# Recognition of a DUF2383 helical surface by a minibinder

The target is a DUF2383 domain-containing protein from a Fulvivirga species, or possibly one domain of that protein: MTMNEEVMDALHSILKQTNNATRDYHKAAEAVGSLSLKIFLEDQIVQRSEFMSTLARQIEDSGIRSIHEGKVHSTWMDMNTAISLGSEAAIIRECIRGEKAARDEYEKLLKCDLSETGDAKKLLTDQLIRGRQVINRLEVMQTIK

The starting binder has 63 residues: MESLNELISRLASVIRSGRSSRRSFRDLLRAGERFVEEARRRGFSERDIAYIRYVKFSAFLSA

The site is a helical surface. The binder's third helix sets Phe25 and Leu29 against a patch including target Ala56, Ile59 and Ile67, while its Arg26 and Arg30 form salt bridges with target Glu60. The fourth helix stretches from target Glu30 and Glu42 to target Lys16.

All structures and outcomes here are computed, and none is confirmed by experiment. Each round makes substitutions in the incumbent, the best binder so far, and is compared with it.

## Aromatic contacts of the fourth helix

Round 1 changes arginine 40 to lysine and tyrosine 54 to phenylalanine, and predicted affinity is lower. Binder Arg40 has no steady contact, whereas Tyr54 lies against target Asn19 and Arg23, with a backbone hydrogen bond to Asn19. Its hydroxyl may suit these polar neighbors, but the variant cannot be placed reliably enough to tell.

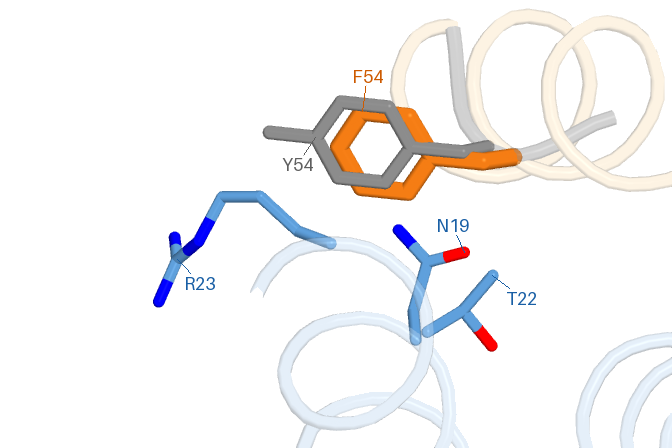
Tyrosine 54 to phenylalanine beside target Asn19, Thr22 and Arg23, with the old side chain gray, the new one orange and target residues blue. Throughout, dashed lines are the polar contacts of just the one model drawn; a bond that most other predictions lack is treated as absent in the text.

In round 2, arginine 30 to tyrosine with phenylalanine 57 to histidine is expected to reduce affinity. The pair removes a salt bridge to target Glu60 and puts a polar ring where a hydrophobic one meets target Met52, Ser53 and Ala56. Either could be costly, and the new binding mode is uncertain.

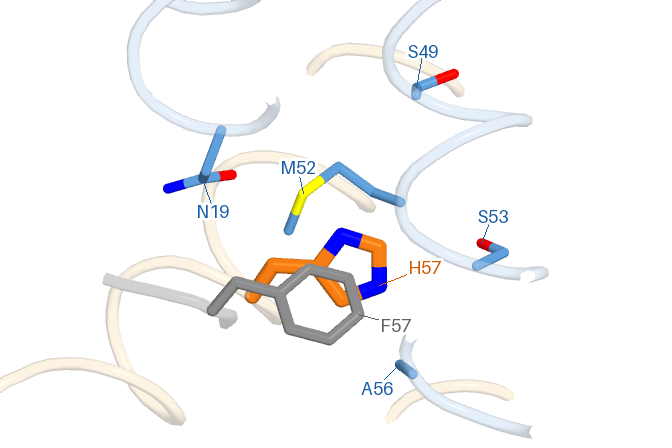
Phenylalanine 57 to histidine near target Met52, Ser53 and Ala56.

Round 3 combines arginine 19 to histidine, glutamate 46 to lysine and phenylalanine 57 to tryptophan, leaving predicted affinity about the same. Binder positions 19 and 46 make little or no contact. Trp57 still meets target Met52 and Ala56, suggesting that a larger hydrophobic ring is tolerated, although binder Phe25, Leu29 and Arg30 lose contacts. The starting design remains the incumbent.

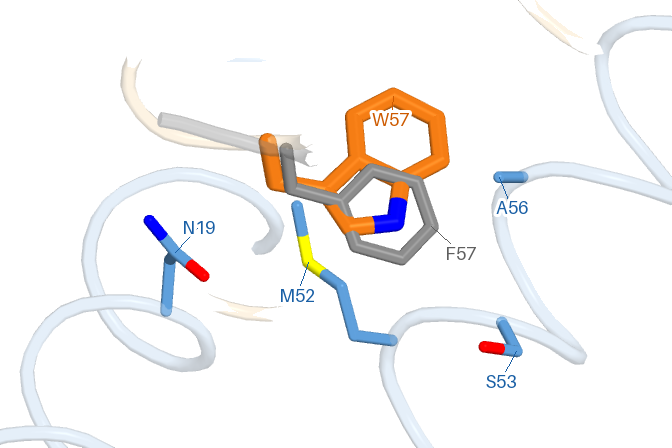
Phenylalanine 57 to tryptophan, with target Met52, Ser53 and Ala56.

## The central contacts and their charged border

Round 4, arginine 47 to asparagine with alanine 50 to leucine, scores far below the incumbent. Binder Arg47 forms salt bridges with target Glu30 and Glu42, which a neutral amide cannot replace. Binder Ala50 rests on target Ile45, where leucine may be too large. Neither explanation is isolated, and the variant has no dependable placement.

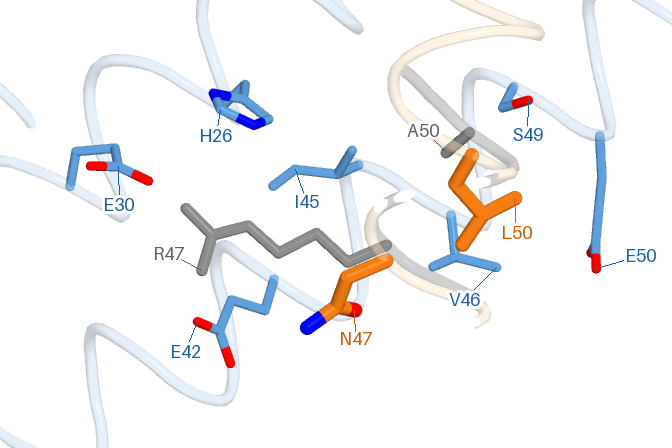
Arginine 47 to asparagine and alanine 50 to leucine, laid onto the earlier pose near target Glu30, Glu42 and Ile45.

With leucine 29 to tyrosine and tyrosine 54 to tryptophan in round 5, predicted binding is weaker. Both enlarge side chains already in contact, binder Leu29 with target Ala56 and Glu60, and binder Tyr54 with target Asn19 and Arg23. Crowding is plausible, though the modelled complex is too uncertain to show it.

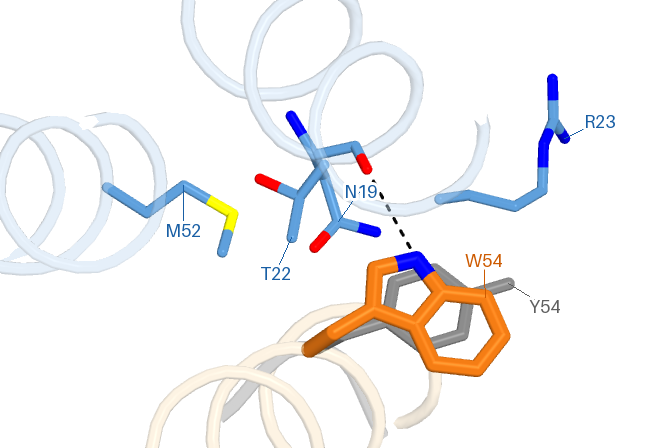
Tyrosine 54 to tryptophan among target Asn19, Thr22, Arg23 and Met52.

Round 6 brings glutamate 33 to lysine and alanine 50 to phenylalanine, and predicted affinity is much lower. No reliable arrangement emerges. Since binder Glu33 only grazes target Ser53, suspicion falls on position 50, where a ring in place of a methyl group could hold the helix away from target Ile45.

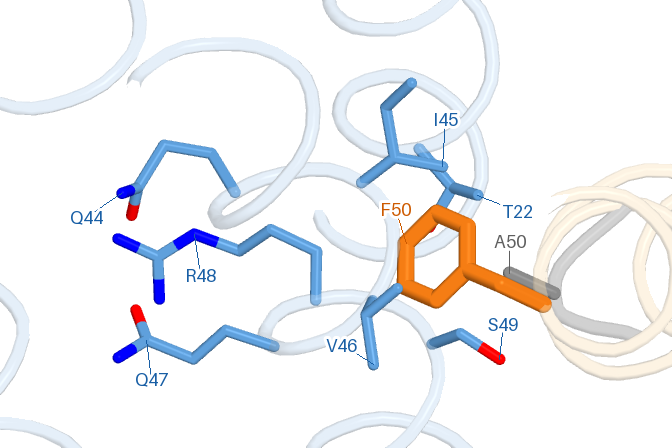
Alanine 50 to phenylalanine, laid onto the earlier pose beside target Ile45, Val46 and Ser49.

In round 7, glutamate 46 to lysine with arginine 53 to lysine is expected to enhance affinity, and both enter the incumbent. Binder Lys53 keeps the arginine's hydrogen bond to target Ser53 and adds a salt bridge to target Glu50. Binder position 46 still only brushes target Val46, although its charge reversal may suit the acidic residues nearby. The contributions cannot be separated.

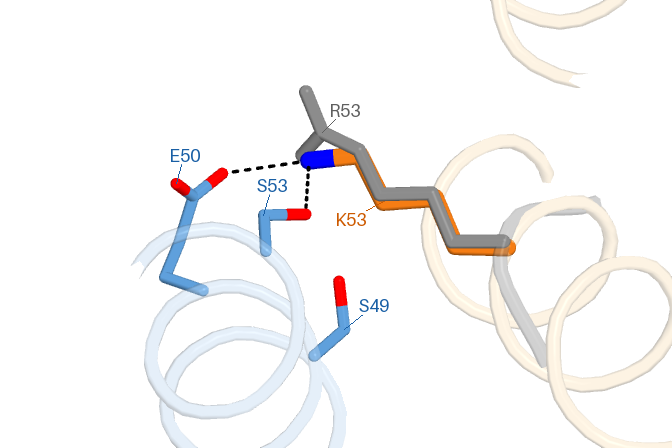
Arginine 53 to lysine facing target Ser49, Glu50 and Ser53.

Round 8 changes lysine 46 to arginine, alanine 50 to leucine and tyrosine 51 to arginine; the result is far inferior by the score. The first substitution is conservative and peripheral. The others add bulk at target Ile45 and remove a ring lying against target His26, making them likelier causes, though the variant's own contacts are unresolved.

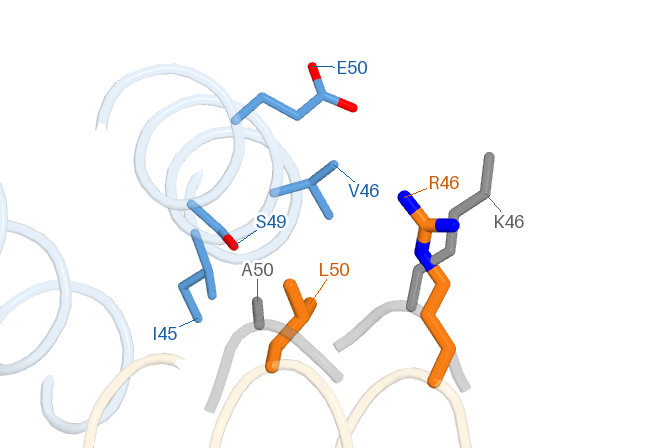
Alanine 50 to leucine and lysine 46 to arginine near target Ile45, Val46 and Glu50.

## The hydrophobic patch and the binder's C terminus

After serine 58 to tyrosine and phenylalanine 60 to isoleucine in round 9, predicted binding is stronger, and both are carried forward. Binder position 58 trades a hydrogen bond to target Asn19 for a glancing touch, while position 60 loses its contact with target Ile67. Binder Lys53 gains packing against target Ser49, but the contacts do not clearly explain the improvement.

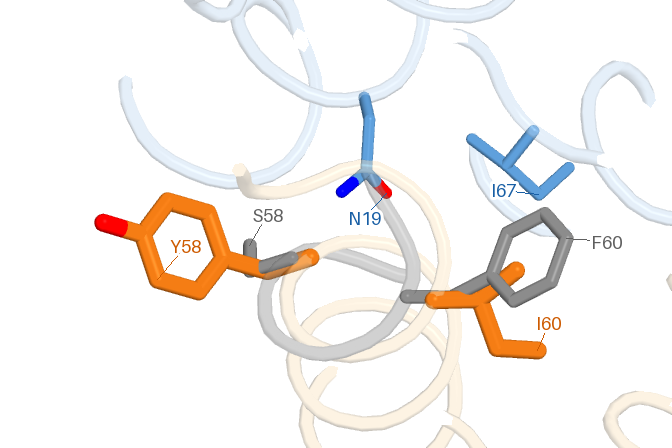
Serine 58 to tyrosine and phenylalanine 60 to isoleucine, with target Asn19 and Ile67.

Round 10 pairs alanine 50 to lysine with phenylalanine 57 to tyrosine and is expected to reduce affinity sharply. In the incumbent, Ala50 meets target Ile45 and Val46, and Phe57 meets target Met52 and Ala56. A long charged chain and an added hydroxyl probably suit these nonpolar surfaces poorly; the variant finds no convincing position on the target.

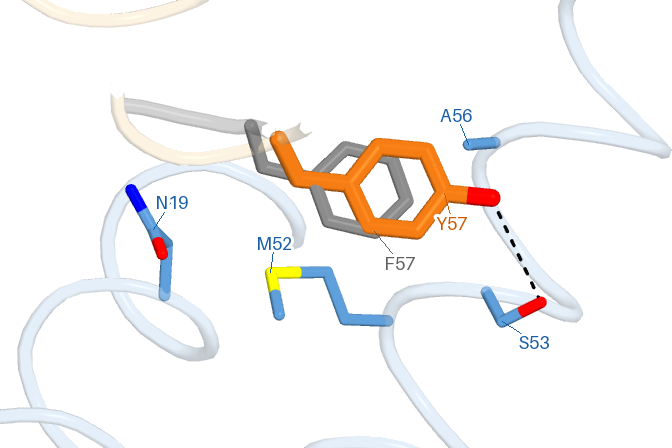
Phenylalanine 57 to tyrosine beside target Met52, Ser53 and Ala56.

Tyrosine 51 to phenylalanine and leucine 61 to alanine, in round 11, give much lower predicted affinity. Binder Phe51 retains the contact with target His26. Binder Ala61, however, meets target Ile67 instead of Leu15 and Lys16, so the loss of leucine's hydrophobic reach is the more likely cause.

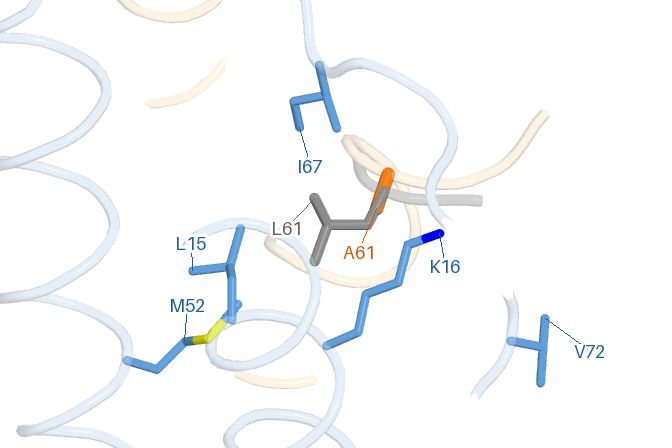
Leucine 61 to alanine among target Leu15, Lys16 and Ile67.

Round 12, phenylalanine 25 to tryptophan with lysine 53 to threonine, scores below the incumbent. Binder Trp25 keeps target Ile59 and Ile67, adds Ala56, and forms a hydrogen bond between its backbone and that of target Arg65. The shorter binder Thr53 gives up lysine's packing against target Ser49. That loss may outweigh the gains, or tryptophan may fit less well than its contacts suggest.

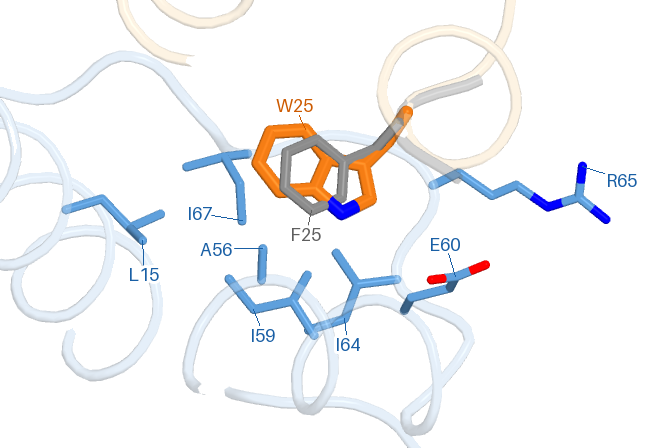
Phenylalanine 25 to tryptophan near target Ala56, Ile59, Arg65 and Ile67.

Round 13 changes serine 24 to aspartate, leucine 61 to aspartate and alanine 63 to serine, and predicted binding is far weaker. Binder Asp24 now lies against target Arg65, while Ser63 makes no steady contact. Binder Asp61 gains a salt bridge to target Lys16 but loses Leu15. Read with round 11, this suggests that an ion pair cannot replace hydrophobic packing here.

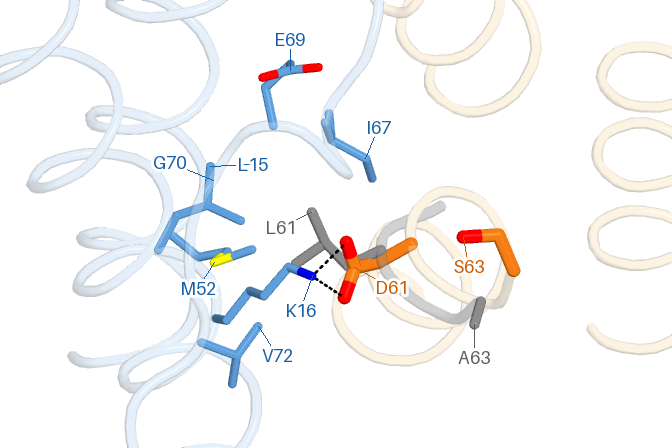
Leucine 61 to aspartate and alanine 63 to serine, with target Leu15, Lys16 and Glu69.

Round 14 combines arginine 16 to threonine, leucine 28 to arginine and alanine 63 to glutamine. Predicted affinity is higher, and the variant becomes the incumbent. None of the new residues steadily touches the target. Elsewhere, binder Phe25 gains target Ala56 and binder Phe57 gains target Leu15, while binder Tyr54 loses its backbone hydrogen bond to target Asn19. The helices may settle differently, but no direct contact explains the result.

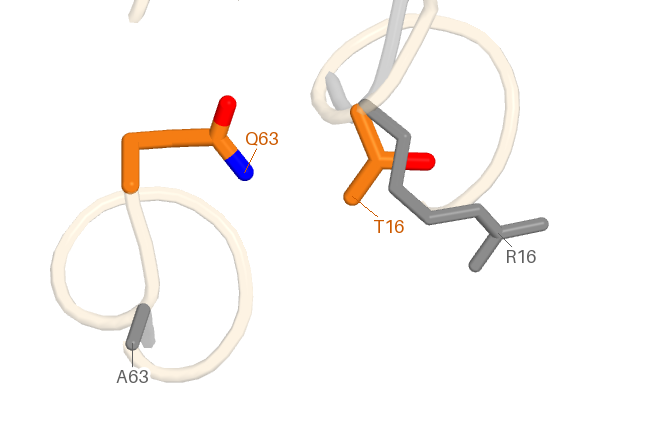
Alanine 63 to glutamine and arginine 16 to threonine, with the old binder laid onto the new pose and no target residue close enough to draw.

## The surface from target Asn19 to His26

In round 15, tyrosine 51 to asparagine with tyrosine 54 to serine is far inferior by the score. Binder Asn51 loses hold of target His26. Binder Ser54 forms a hydrogen bond to target Asn19 but gives up the ring's packing across Asn19, Thr22 and Arg23. Although binder Tyr58 now reaches target Arg23, this apparently cannot repay the lost aromatic surface.

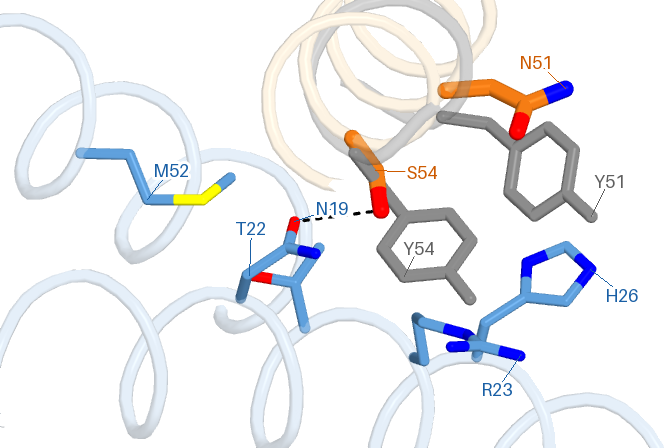
Tyrosine 54 to serine and tyrosine 51 to asparagine facing target Asn19, Thr22, Arg23 and His26.

Round 16 changes tyrosine 51 to aspartate and tyrosine 54 to isoleucine, which is expected to reduce affinity greatly. The variant cannot be positioned with confidence. A short acid and a branched aliphatic chain are presumably poor replacements for flat rings spread over target His26, Thr22 and Arg23.

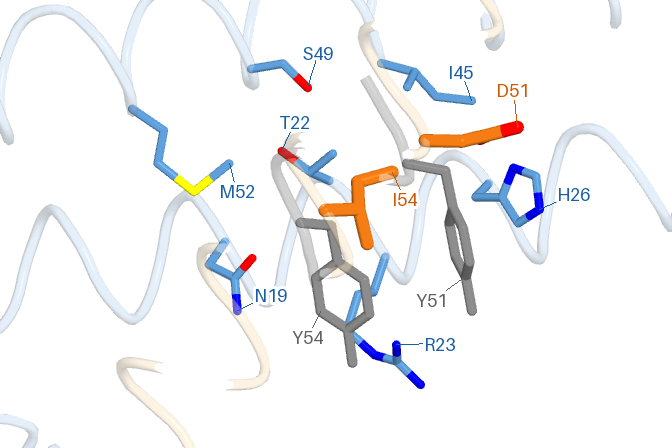
Tyrosine 54 to isoleucine and tyrosine 51 to aspartate beside target Asn19, Thr22, Arg23 and His26.

## The interface as a whole

The best design comes from round 14 and also carries the substitutions of rounds 7 and 9: MESLNELISRLASVITSGRSSRRSFRDRLRAGERFVEEARRRGFSKRDIAYIKYVKFYAILSQ

It scores far above the starting design, and its interface is modelled with confidence.

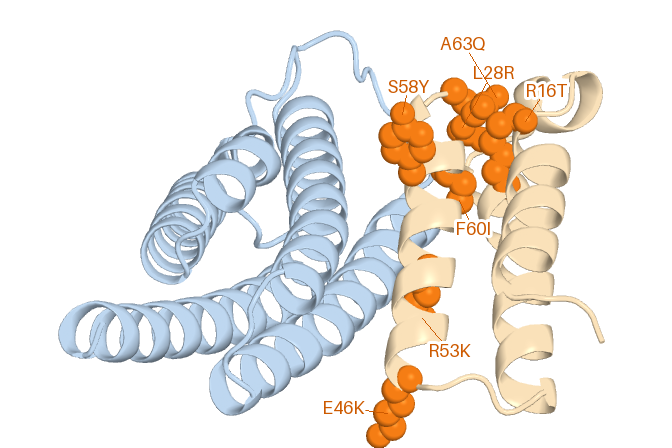
The final complex, with the target pale blue, the binder pale orange and side chains that differ from the start as orange spheres.

The predictions favor a hydrophobic center, with binder Phe25, Leu29, Phe57 and Leu61 covering target Leu15, Met52, Ala56 and Ile59. Beside it, they favor an aromatic ring at binder position 51 against target His26, and tyrosine at 54 across target Asn19, Thr22 and Arg23. Binder position 50 appears to need a small side chain against target Ile45 and Val46, since every variant that enlarges it scores far lower.

Basic residues suit the border: binder Arg26 pairs with target Glu60, binder Arg47 pairs with target Glu30 and Glu42, and binder Lys53 reaches target Ser49 and Ser53.

Because substitutions always come in groups, preferences at single positions remain inferences. With that reservation, the predictions argue against bulk at position 50, replacement of tyrosine at 54, histidine or tyrosine at 57, and a short or acidic side chain at 61, even when it offers a new salt bridge.